Design review of an antibody Fv against an archaeal DUF433 protein

The starting design is an antibody Fv, a paired heavy and light variable domain, set against a DUF433 domain-containing protein from Archaea. The target sequence may be just one domain of that protein.

Target: MVLLPGYKWLEVVPGRRGGRPTVKGTRITVDDILEALANGWSVEEVADNYRIPIEAVYEALRYALETLRKVEVVAVESTS

Starting design: VH: QVQLQQPGAELVKPGASVKLSCKASGYTSTDYDFHWVKQRPGHGLEWIGEIIFANGNTNYNEKIQKKATLTADKSSSTAFMQLSSLTSEDSAVYYCARVHIFTNDQVWGAGTTVTVSS VL: DILLTQSPAILSVSPGERVSFSCRASQSILELVHWYQQRTNGSPRLLIKYAKTSVSGIPSRFSGSGSGTDFTLSINSVESEDIANYYCQQTWTITSTFGSGTKLEIK

The predicted pose of the binder on its target:
């Protein structure tokens, strides 16, 4: 198991879901949570349906936002 | 209805340590976390840290000097906070709170007043 | 660092008036703000969780609103028992923080 600093409810386990972050003790990925939210589920509905802490749903959102920020820093625009 | 029992007061000499208890009045399942909050006289609330009752893992406030060590005893439904190397700035009321990880239901103790005086 | 700025420091209102408490976060924290009441010599009491979700046992006159950076706690008809300090708390980061508080006085 690999720790994710700054996250109470997320972990990376080698071999689980291709190494994607999951909610601790589950196979539910950050991607699964984001997909449910994008399909119109509320945070409470996601937490209840997946039987995960409501804080884990918010941590998935934070993980996604922080990851997107890192990608934008690396991106290079070309205007040629 | 669960209540959290905290000792009312602790008098401690500078440089010493004190261990504060927070006992739930009934069974506490592993679906709870315990949080500790400091309030100095005339000041607001300051989060100290938390302990995850299921596995004993802790998170501490990284923005303040670490004085606290959190532990728990599942068999007695009790959370503990040990404060070390005490100074007058550690004189405060220390609250514990039990938080359900799925419902966010909270129970707060009445707080322990720690006085650090020579 | 996430700072929560509560304003004003003191609110003074008459019984029966509507009052609103402001909490502003230094960055977007979605709806991870919680509101507490603390009466003199009392423990904090959770009033509203996740910006606007009601808490069992809390009078319906308390409500919350806001998202992102600006959050409001409201009491639609203030009662004398509401004399207290009111704090907001963020839980977006593991290290939680509280605002400095707003004291409610009844004139």
């Amino acid at each position: 198991m690999v720790l994710l600093p700054g996250y109470k409810w997320l972990e990376v386990v080698p071999g689980r879901r291709g190494g994607r972050p999951t909610v601790k003790g589950t196979r539910i990925t950050v991607d699964d949570i984001l997909e449910a939210l994008a399909n119109g589920w509320s945070v409470e509905e996601v937490a209840d349906n997946y039987r995960i802490p409501i804080e884990a749903v918010y941590e998935a959102l934070r993980y996604a936002l922080e990851t997107l920020r890192k990608v934008e820093v690396v991106a290079v625009e070309s205007t040629s | 209805q669960v209540q959290l029992q905290q000792p009312g007061a602790e008098l401690v000499k500078p440089g010493a340590s004190v261990k504060l208890s927070c006992k739930a009045s009934g069974y506490t399942s592993t679906d709870y976390d315990f949080h500790w909050v400091k309030q100095r006289p005339g000041h607001g609330l300051e989060w100290i840290g938390e302990i995850i009752f299921a596995n004993g893992n802790t998170n501490y406030n990284e923005k303040i000097q670490k004085k606290a060590t959190l532990t728990a005893d599942k068999s007695s439904s009790t959370a503990f906070m040990q404060l070390s190397s005490l100074t007058s700035e550690d004189s405060a009321v220390y609250y514990c709170a039990r938080v359900h990880i799925f419902t966010n239901d909270q129970v707060w103790g009445a707080g322990t007043t720690v006085t650090v005086s020579s | 660092d996430i700072l929560l700025t509560q304003s004003p420091a003191i609110l003074s209102v008459s019984p029966g008036e509507r009052v609103s408490f402001s909490c502003r976060a230094s960055q977007s924290i979605l709806e991870l703000v919680h509101w507490y009441q603390q009466r003199t010599n009392g423990s904090p009491r959770l009033l509203i969780k996740y910006a606007k979700t009601s808490v069992s046992g809390i009078p319906s006159r308390f409500s919350g609103s806001g998202s992102g950076t600006d959050f409001t706690l409201s009491i639609n008809s203030v009662e004398s028992e509401d004399i207290a300090n009111y704090y907001c708390q963020q839980t977006w980061t593991i290290t939680s923080t509280f605002g400095s508080g707003t004291k409610l006085e009844i004139k």

Every structure here is computed, and every gain, loss or tie is a calculated estimate, not a measurement. Numbering runs sequentially along each chain, with no antibody numbering scheme applied.

The heavy chain sits mainly against target loops. Heavy D33 and E50 form salt bridges with target K8, and heavy I52 lies alongside it. In CDR-H3, heavy I101 meets target W9, while heavy F102 covers target R51, I52 and P53.

The light chain mostly faces a helical surface. Light E31 hydrogen-bonds to target Y58, light L32 and Y50 rest against that same tyrosine, and light Y50 also reaches target I54. Light L30 touches target L61. Light W92 lies over target R62 and L65, with a backbone hydrogen bond to the arginine, and light I94 nestles against the target loop of G6, Y7 and K8.

1. As far as predicted binding goes, heavy D33S with light L32A is about neutral, and the starting design remains the running best. The serine gives up the salt bridge to target K8, and heavy I52 loses that lysine too. The alanine still touches target Y58, while light W92 gains contact with target Y58 and L61. Losses and gains may cancel, so neither replacement can be called harmless alone.

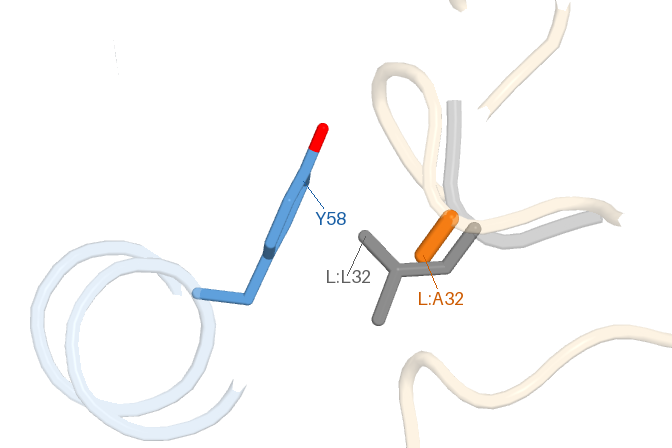
Light L32A beside target Y58, with the old side chain in gray, the new one in orange and the target in blue. In every panel, a dashed line is a polar contact in that particular model; only those that persist from model to model count as bonds in the text.

2. Bottom line on light I94E: much poorer predicted binding. The isoleucine rests against target G6, Y7 and K8, but with glutamate the complex cannot be modelled reliably. A nearby lysine is evidently not enough to make an acid welcome. The likely cost is exchanging a nonpolar contact for a charge that prefers to stay in water.

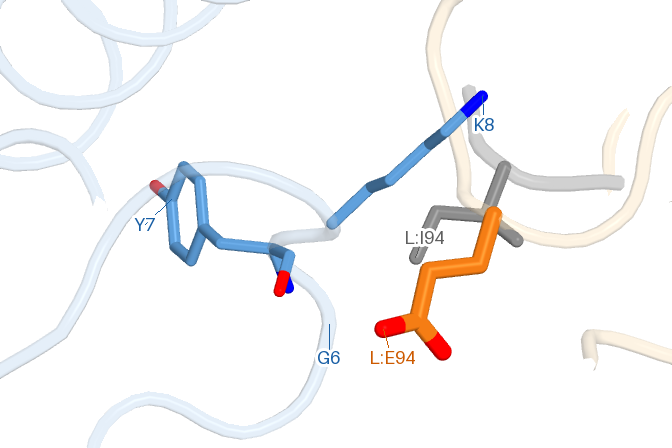
Light I94E with target G6, Y7 and K8.

3. Under light W92Q and light I94D, the predicted affinity of this binder drops sharply. No dependable placement emerges. The variant removes both the broad ring over target R62 and L65 and the nonpolar contact with the G6 to K8 loop. A second acid at light 94 fits the previous result, but the share due to glutamine cannot be separated out.

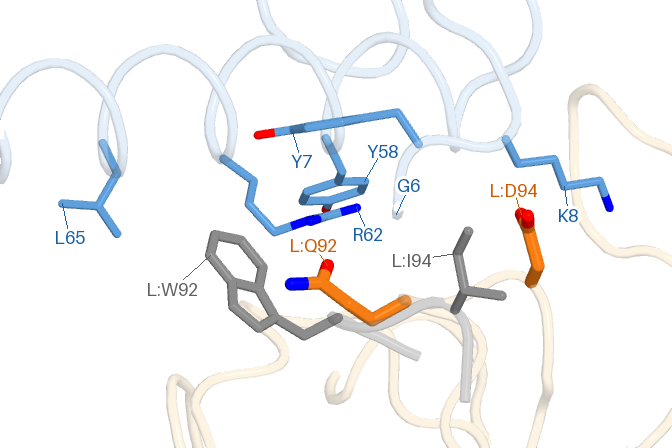
Light I94D and W92Q with target G6, Y7, K8, Y58, R62 and L65.

4. A change is made to the binder: light E31D. The predicted outcome for binding is a decline. Aspartate keeps the hydrogen bond to target Y58 and also rests against that residue, so the contacts do not explain the loss. Possibly the longer glutamate makes the same bond with less strain.

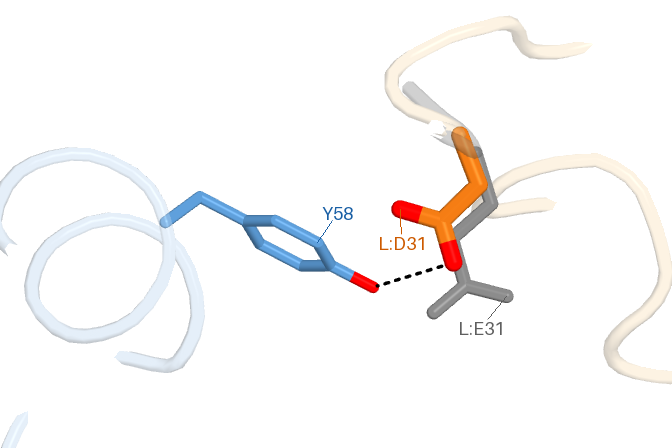
Light E31D with target Y58.

5. For modelled binding, heavy I101Q with light W92M is strongly detrimental. The position of the Fv becomes uncertain. Glutamine puts a polar amide where isoleucine meets target W9, and methionine, though nonpolar, lacks the flat surface that tryptophan offers target R62 and L65. Either replacement, or both, could be responsible.

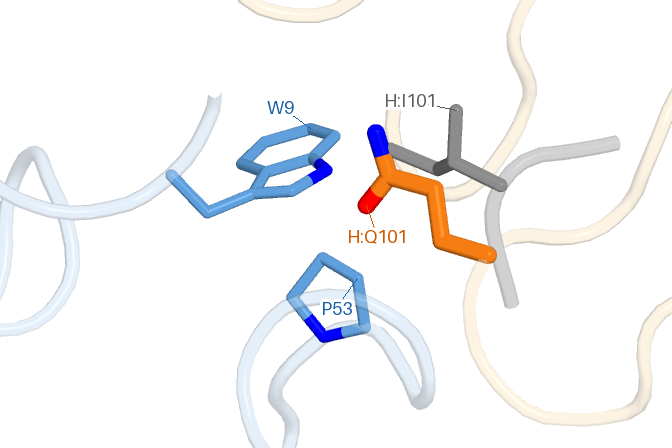
Heavy I101Q with target W9 and P53.

6. The bottom line on heavy F102L with light L30I is far weaker predicted binding. Both look conservative, yet the variant has no trustworthy arrangement on the target. Leucine removes the aromatic ring from target R51, I52 and P53, and isoleucine moves the branch point of the side chain facing target L61. Shape seems to matter beyond hydrophobicity at one or both sites.

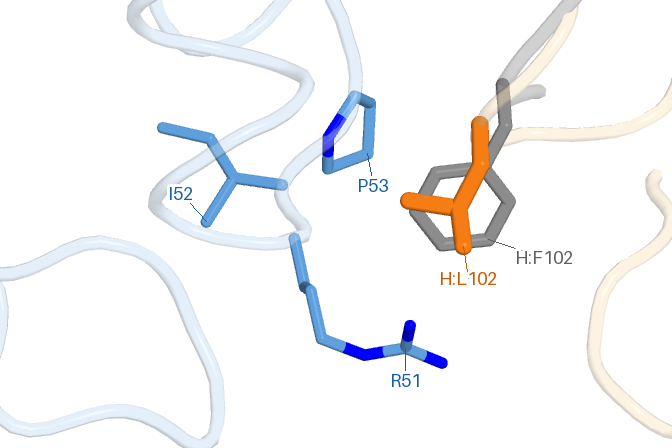
Heavy F102L with target R51, I52 and P53.

7. With heavy N55D and light L32P, computed affinity moves upward, and this variant becomes the running best. Proline keeps the contact with target Y58, and light W92 gains target L61. Neither asparagine nor aspartate at heavy 55 holds a consistent contact in this comparison. The compact proline may steady CDR-L1 against the helix, although the pair does not show which replacement helps.

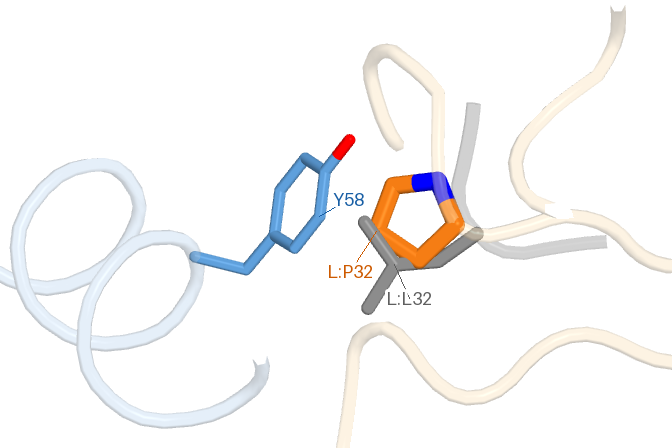
Light L32P with target Y58.

8. The replacement is heavy N57R, and the predicted outcome is an improvement that carries forward in the running best. The asparagine makes no lasting contact. Arginine hydrogen-bonds to the backbone of target K8 and lies along target K24. Its reach probably explains the gain: even between lysines, a long positive side chain can find a backbone partner and offer its nonpolar stem for packing.

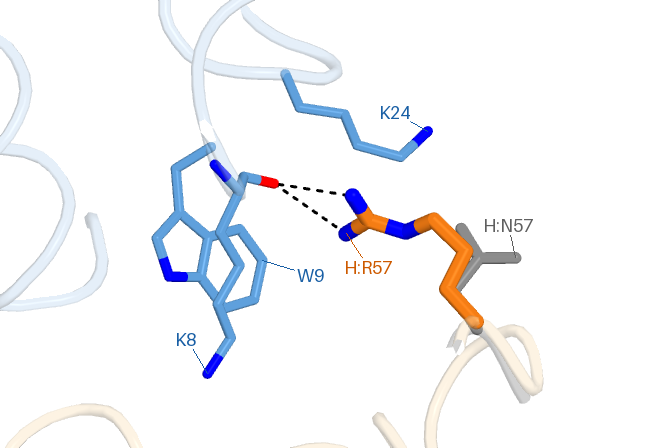
Heavy N57R with target K8, W9 and K24.

9. As far as binding the target goes, light P32G with light Y50S is predicted to be highly detrimental. The model no longer settles on a credible complex. Both original residues lean on target Y58, and the tyrosine also covers target I54. Shrinking them together probably strips away much of the surface facing this helix, and glycine may loosen the loop as well.

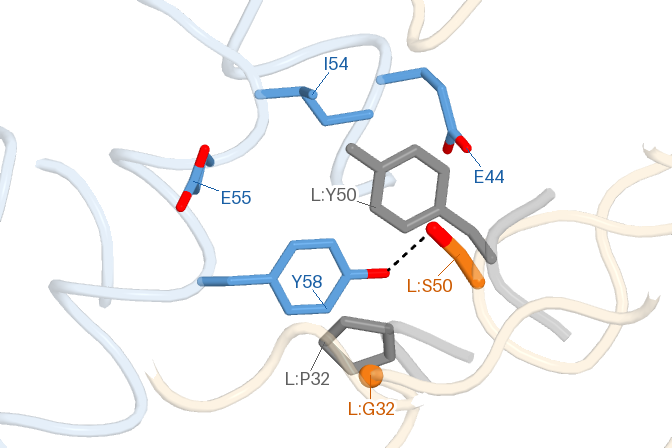
Light Y50S and P32G with target E44, I54, E55 and Y58.

10. Bottom line on light L30W: poorer binding is expected. Tryptophan still touches target L61, as leucine does, but light W92 loses its contact with target L65. The larger ring appears to disturb a useful neighbour without finding a new partner of its own.

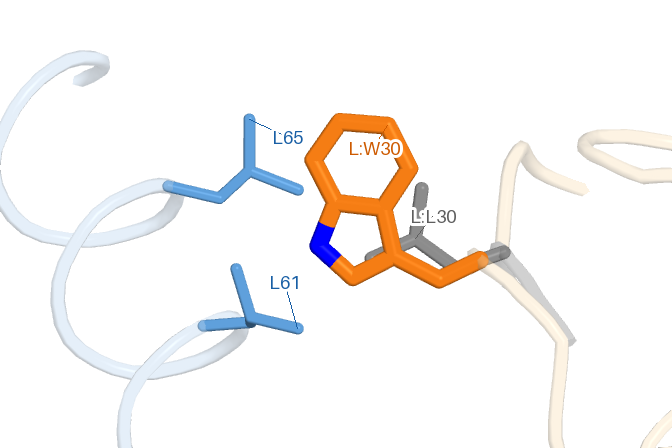
Light L30W with target L61 and L65.

11. Under light P32L and light W92L, modelled affinity falls steeply. The Fv cannot be placed with any assurance. In the running best, the proline meets target Y58 and the tryptophan spans target L61, R62 and L65, a reach that leucine is unlikely to match. Glutamine, methionine and leucine at light 92 all accompany large losses, though each comes with a second replacement.

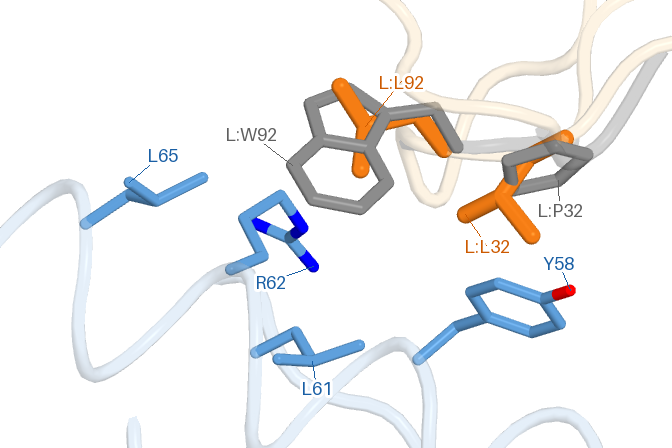
Light W92L and P32L, laid onto the earlier design's pose, with target Y58, L61, R62 and L65.

12. Two changes are made to the binder, heavy G56L and heavy H100N. The predicted outcome is an improvement, and both join the running best. Neither position holds onto the target before or after, but heavy R57 gains a contact with target L3. The effect is presumably indirect, perhaps through the shape of the CDR loops, and cannot be assigned to either replacement.

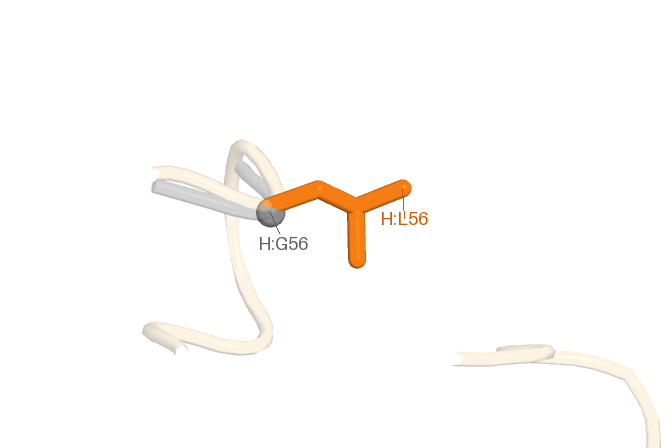
Heavy G56L, with no target residue near enough to be drawn.

13. In terms of predicted binding, light P32L alone is detrimental. Leucine and proline both touch target Y58, so the difference may lie in proline's compactness or its restraint of the backbone. This supports a role for proline in variant 7. The loss is also milder than in variant 11, which points to light W92L as a contributor there, although the backgrounds differ.

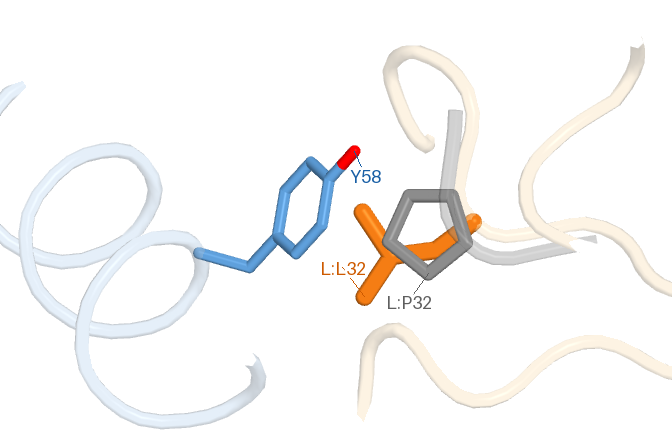
Light P32L with target Y58.

14. The bottom line on heavy F53L with heavy F102Y is that predicted binding is essentially unaffected, and the running best stands. Heavy 53 has no persistent contact with either side chain. Tyrosine at heavy 102 lies against target I52 and P53 just as phenylalanine does, consistent with the ring being the useful part.

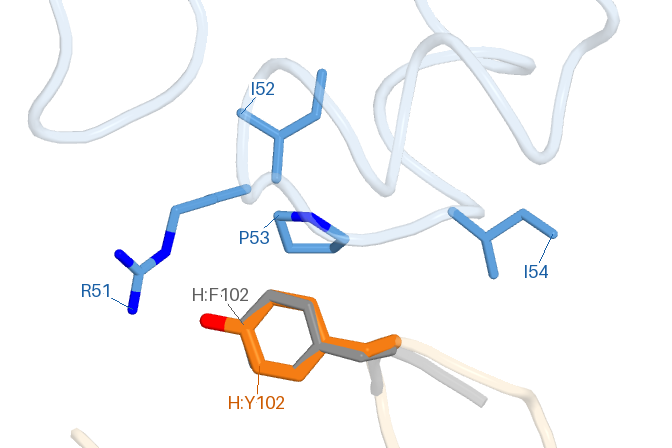
Heavy F102Y with target R51, I52, P53 and I54.

15. Under heavy F102Y alone, computed affinity hardly moves, and the replacement is not kept. The ring again meets target I52 and P53, and the hydroxyl adds no new bond to the target. Read with the previous variant, this suggests that heavy F53L is also close to neutral.

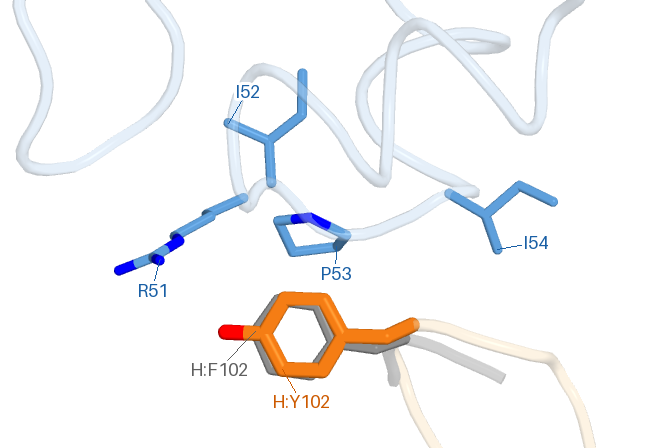
Heavy F102Y as a single replacement, with target R51, I52, P53 and I54.

16. The binder takes heavy I101V and heavy T103H. The predicted outcome is no real change, so neither is carried forward. Valine preserves the isoleucine's contacts with target W9 and P53, along with its main-chain hydrogen bond to the backbone of target I54. Histidine only grazes target I54, where threonine has no regular contact. A slightly smaller branched side chain seems sufficient at heavy 101.

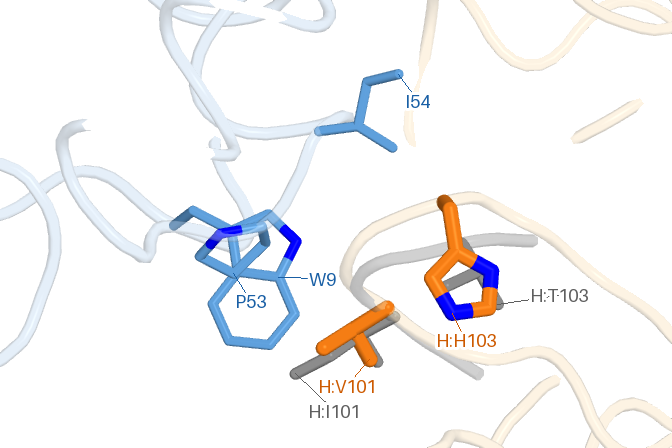
Heavy I101V and T103H with target W9, P53 and I54.

17. As far as predicted binding goes, heavy N59K with light Y50D is severely detrimental. The tyrosine lies across target I54, E55 and Y58, whereas aspartate ends up near the like charge of target E44. The lysine merely brushes target Y7 and K8, much as asparagine brushes the latter. The Fv shifts, separating heavy R57 from target L3 and light W92 from target L65, and breaking the hydrogen bond from light E31 to target Y58. Lost ring packing and charge repulsion are plausible causes, though the lysine may contribute.

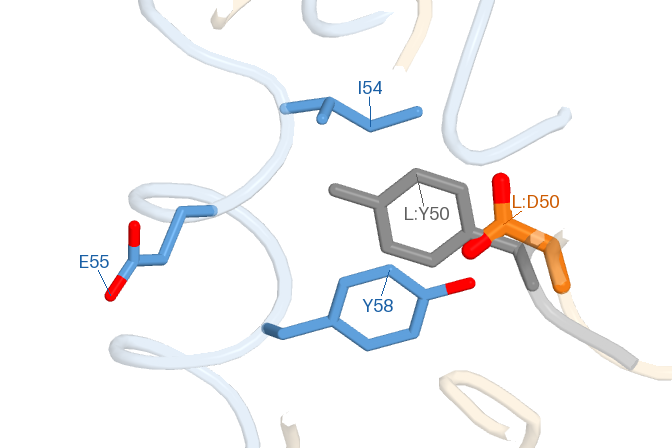
Light Y50D with target I54, E55 and Y58.

The best design overall is variant 12, which carries heavy N55D, G56L, N57R and H100N with light L32P. It is predicted to bind far better than the starting design, and its interface is modelled with confidence. That model also shows a salt bridge from heavy D55 to target K24 and a hydrogen bond from light T91 to target E55.

Final design: VH: QVQLQQPGAELVKPGASVKLSCKASGYTSTDYDFHWVKQRPGHGLEWIGEIIFADLRTNYNEKIQKKATLTADKSSSTAFMQLSSLTSEDSAVYYCARVNIFTNDQVWGAGTTVTVSS VL: DILLTQSPAILSVSPGERVSFSCRASQSILEPVHWYQQRTNGSPRLLIKYAKTSVSGIPSRFSGSGSGTDFTLSINSVESEDIANYYCQQTWTITSTFGSGTKLEIK

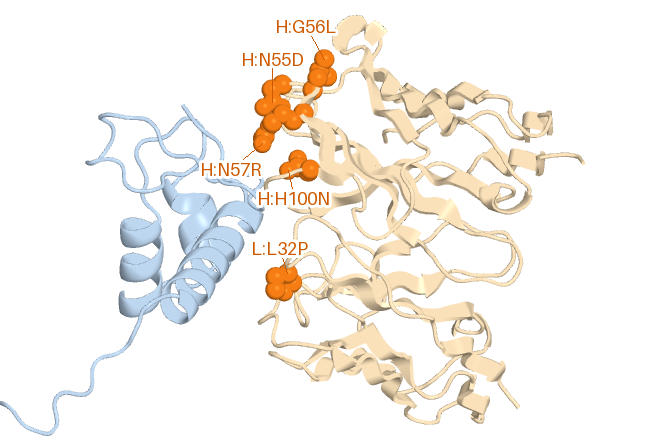
The whole final complex, with the target in pale blue, the binder in pale orange and side chains that differ from the start as orange spheres.

On the target's helical face, the predictions favor close, well-shaped cover of Y58 and its neighbours. That means proline over leucine at light 32, glutamate over aspartate at light 31, and keeping the tyrosine at light 50. Tryptophan at light 92 suits target R62 and L65, with leucine at light 30 covering target L61 beside it.

On the target loops, they favor isoleucine at light 94 against G6 to K8, and arginine at heavy 57 to reach the K8 backbone, L3 and K24. Heavy D33, E50 and D55 supply acids for the target lysines, though none is tested alone. Target W9, I52 and P53 suit isoleucine or valine at heavy 101 and phenylalanine or tyrosine at heavy 102. Heavy L56 and N100 are best kept as a pair.

The predictions argue against an acid at light 94 and extra bulk at light 30. With less certainty, because the replacements come in pairs, they also disfavor an acid at light 50, a polar residue at heavy 101, and giving up the aromatic ring at light 50, light 92 or heavy 102.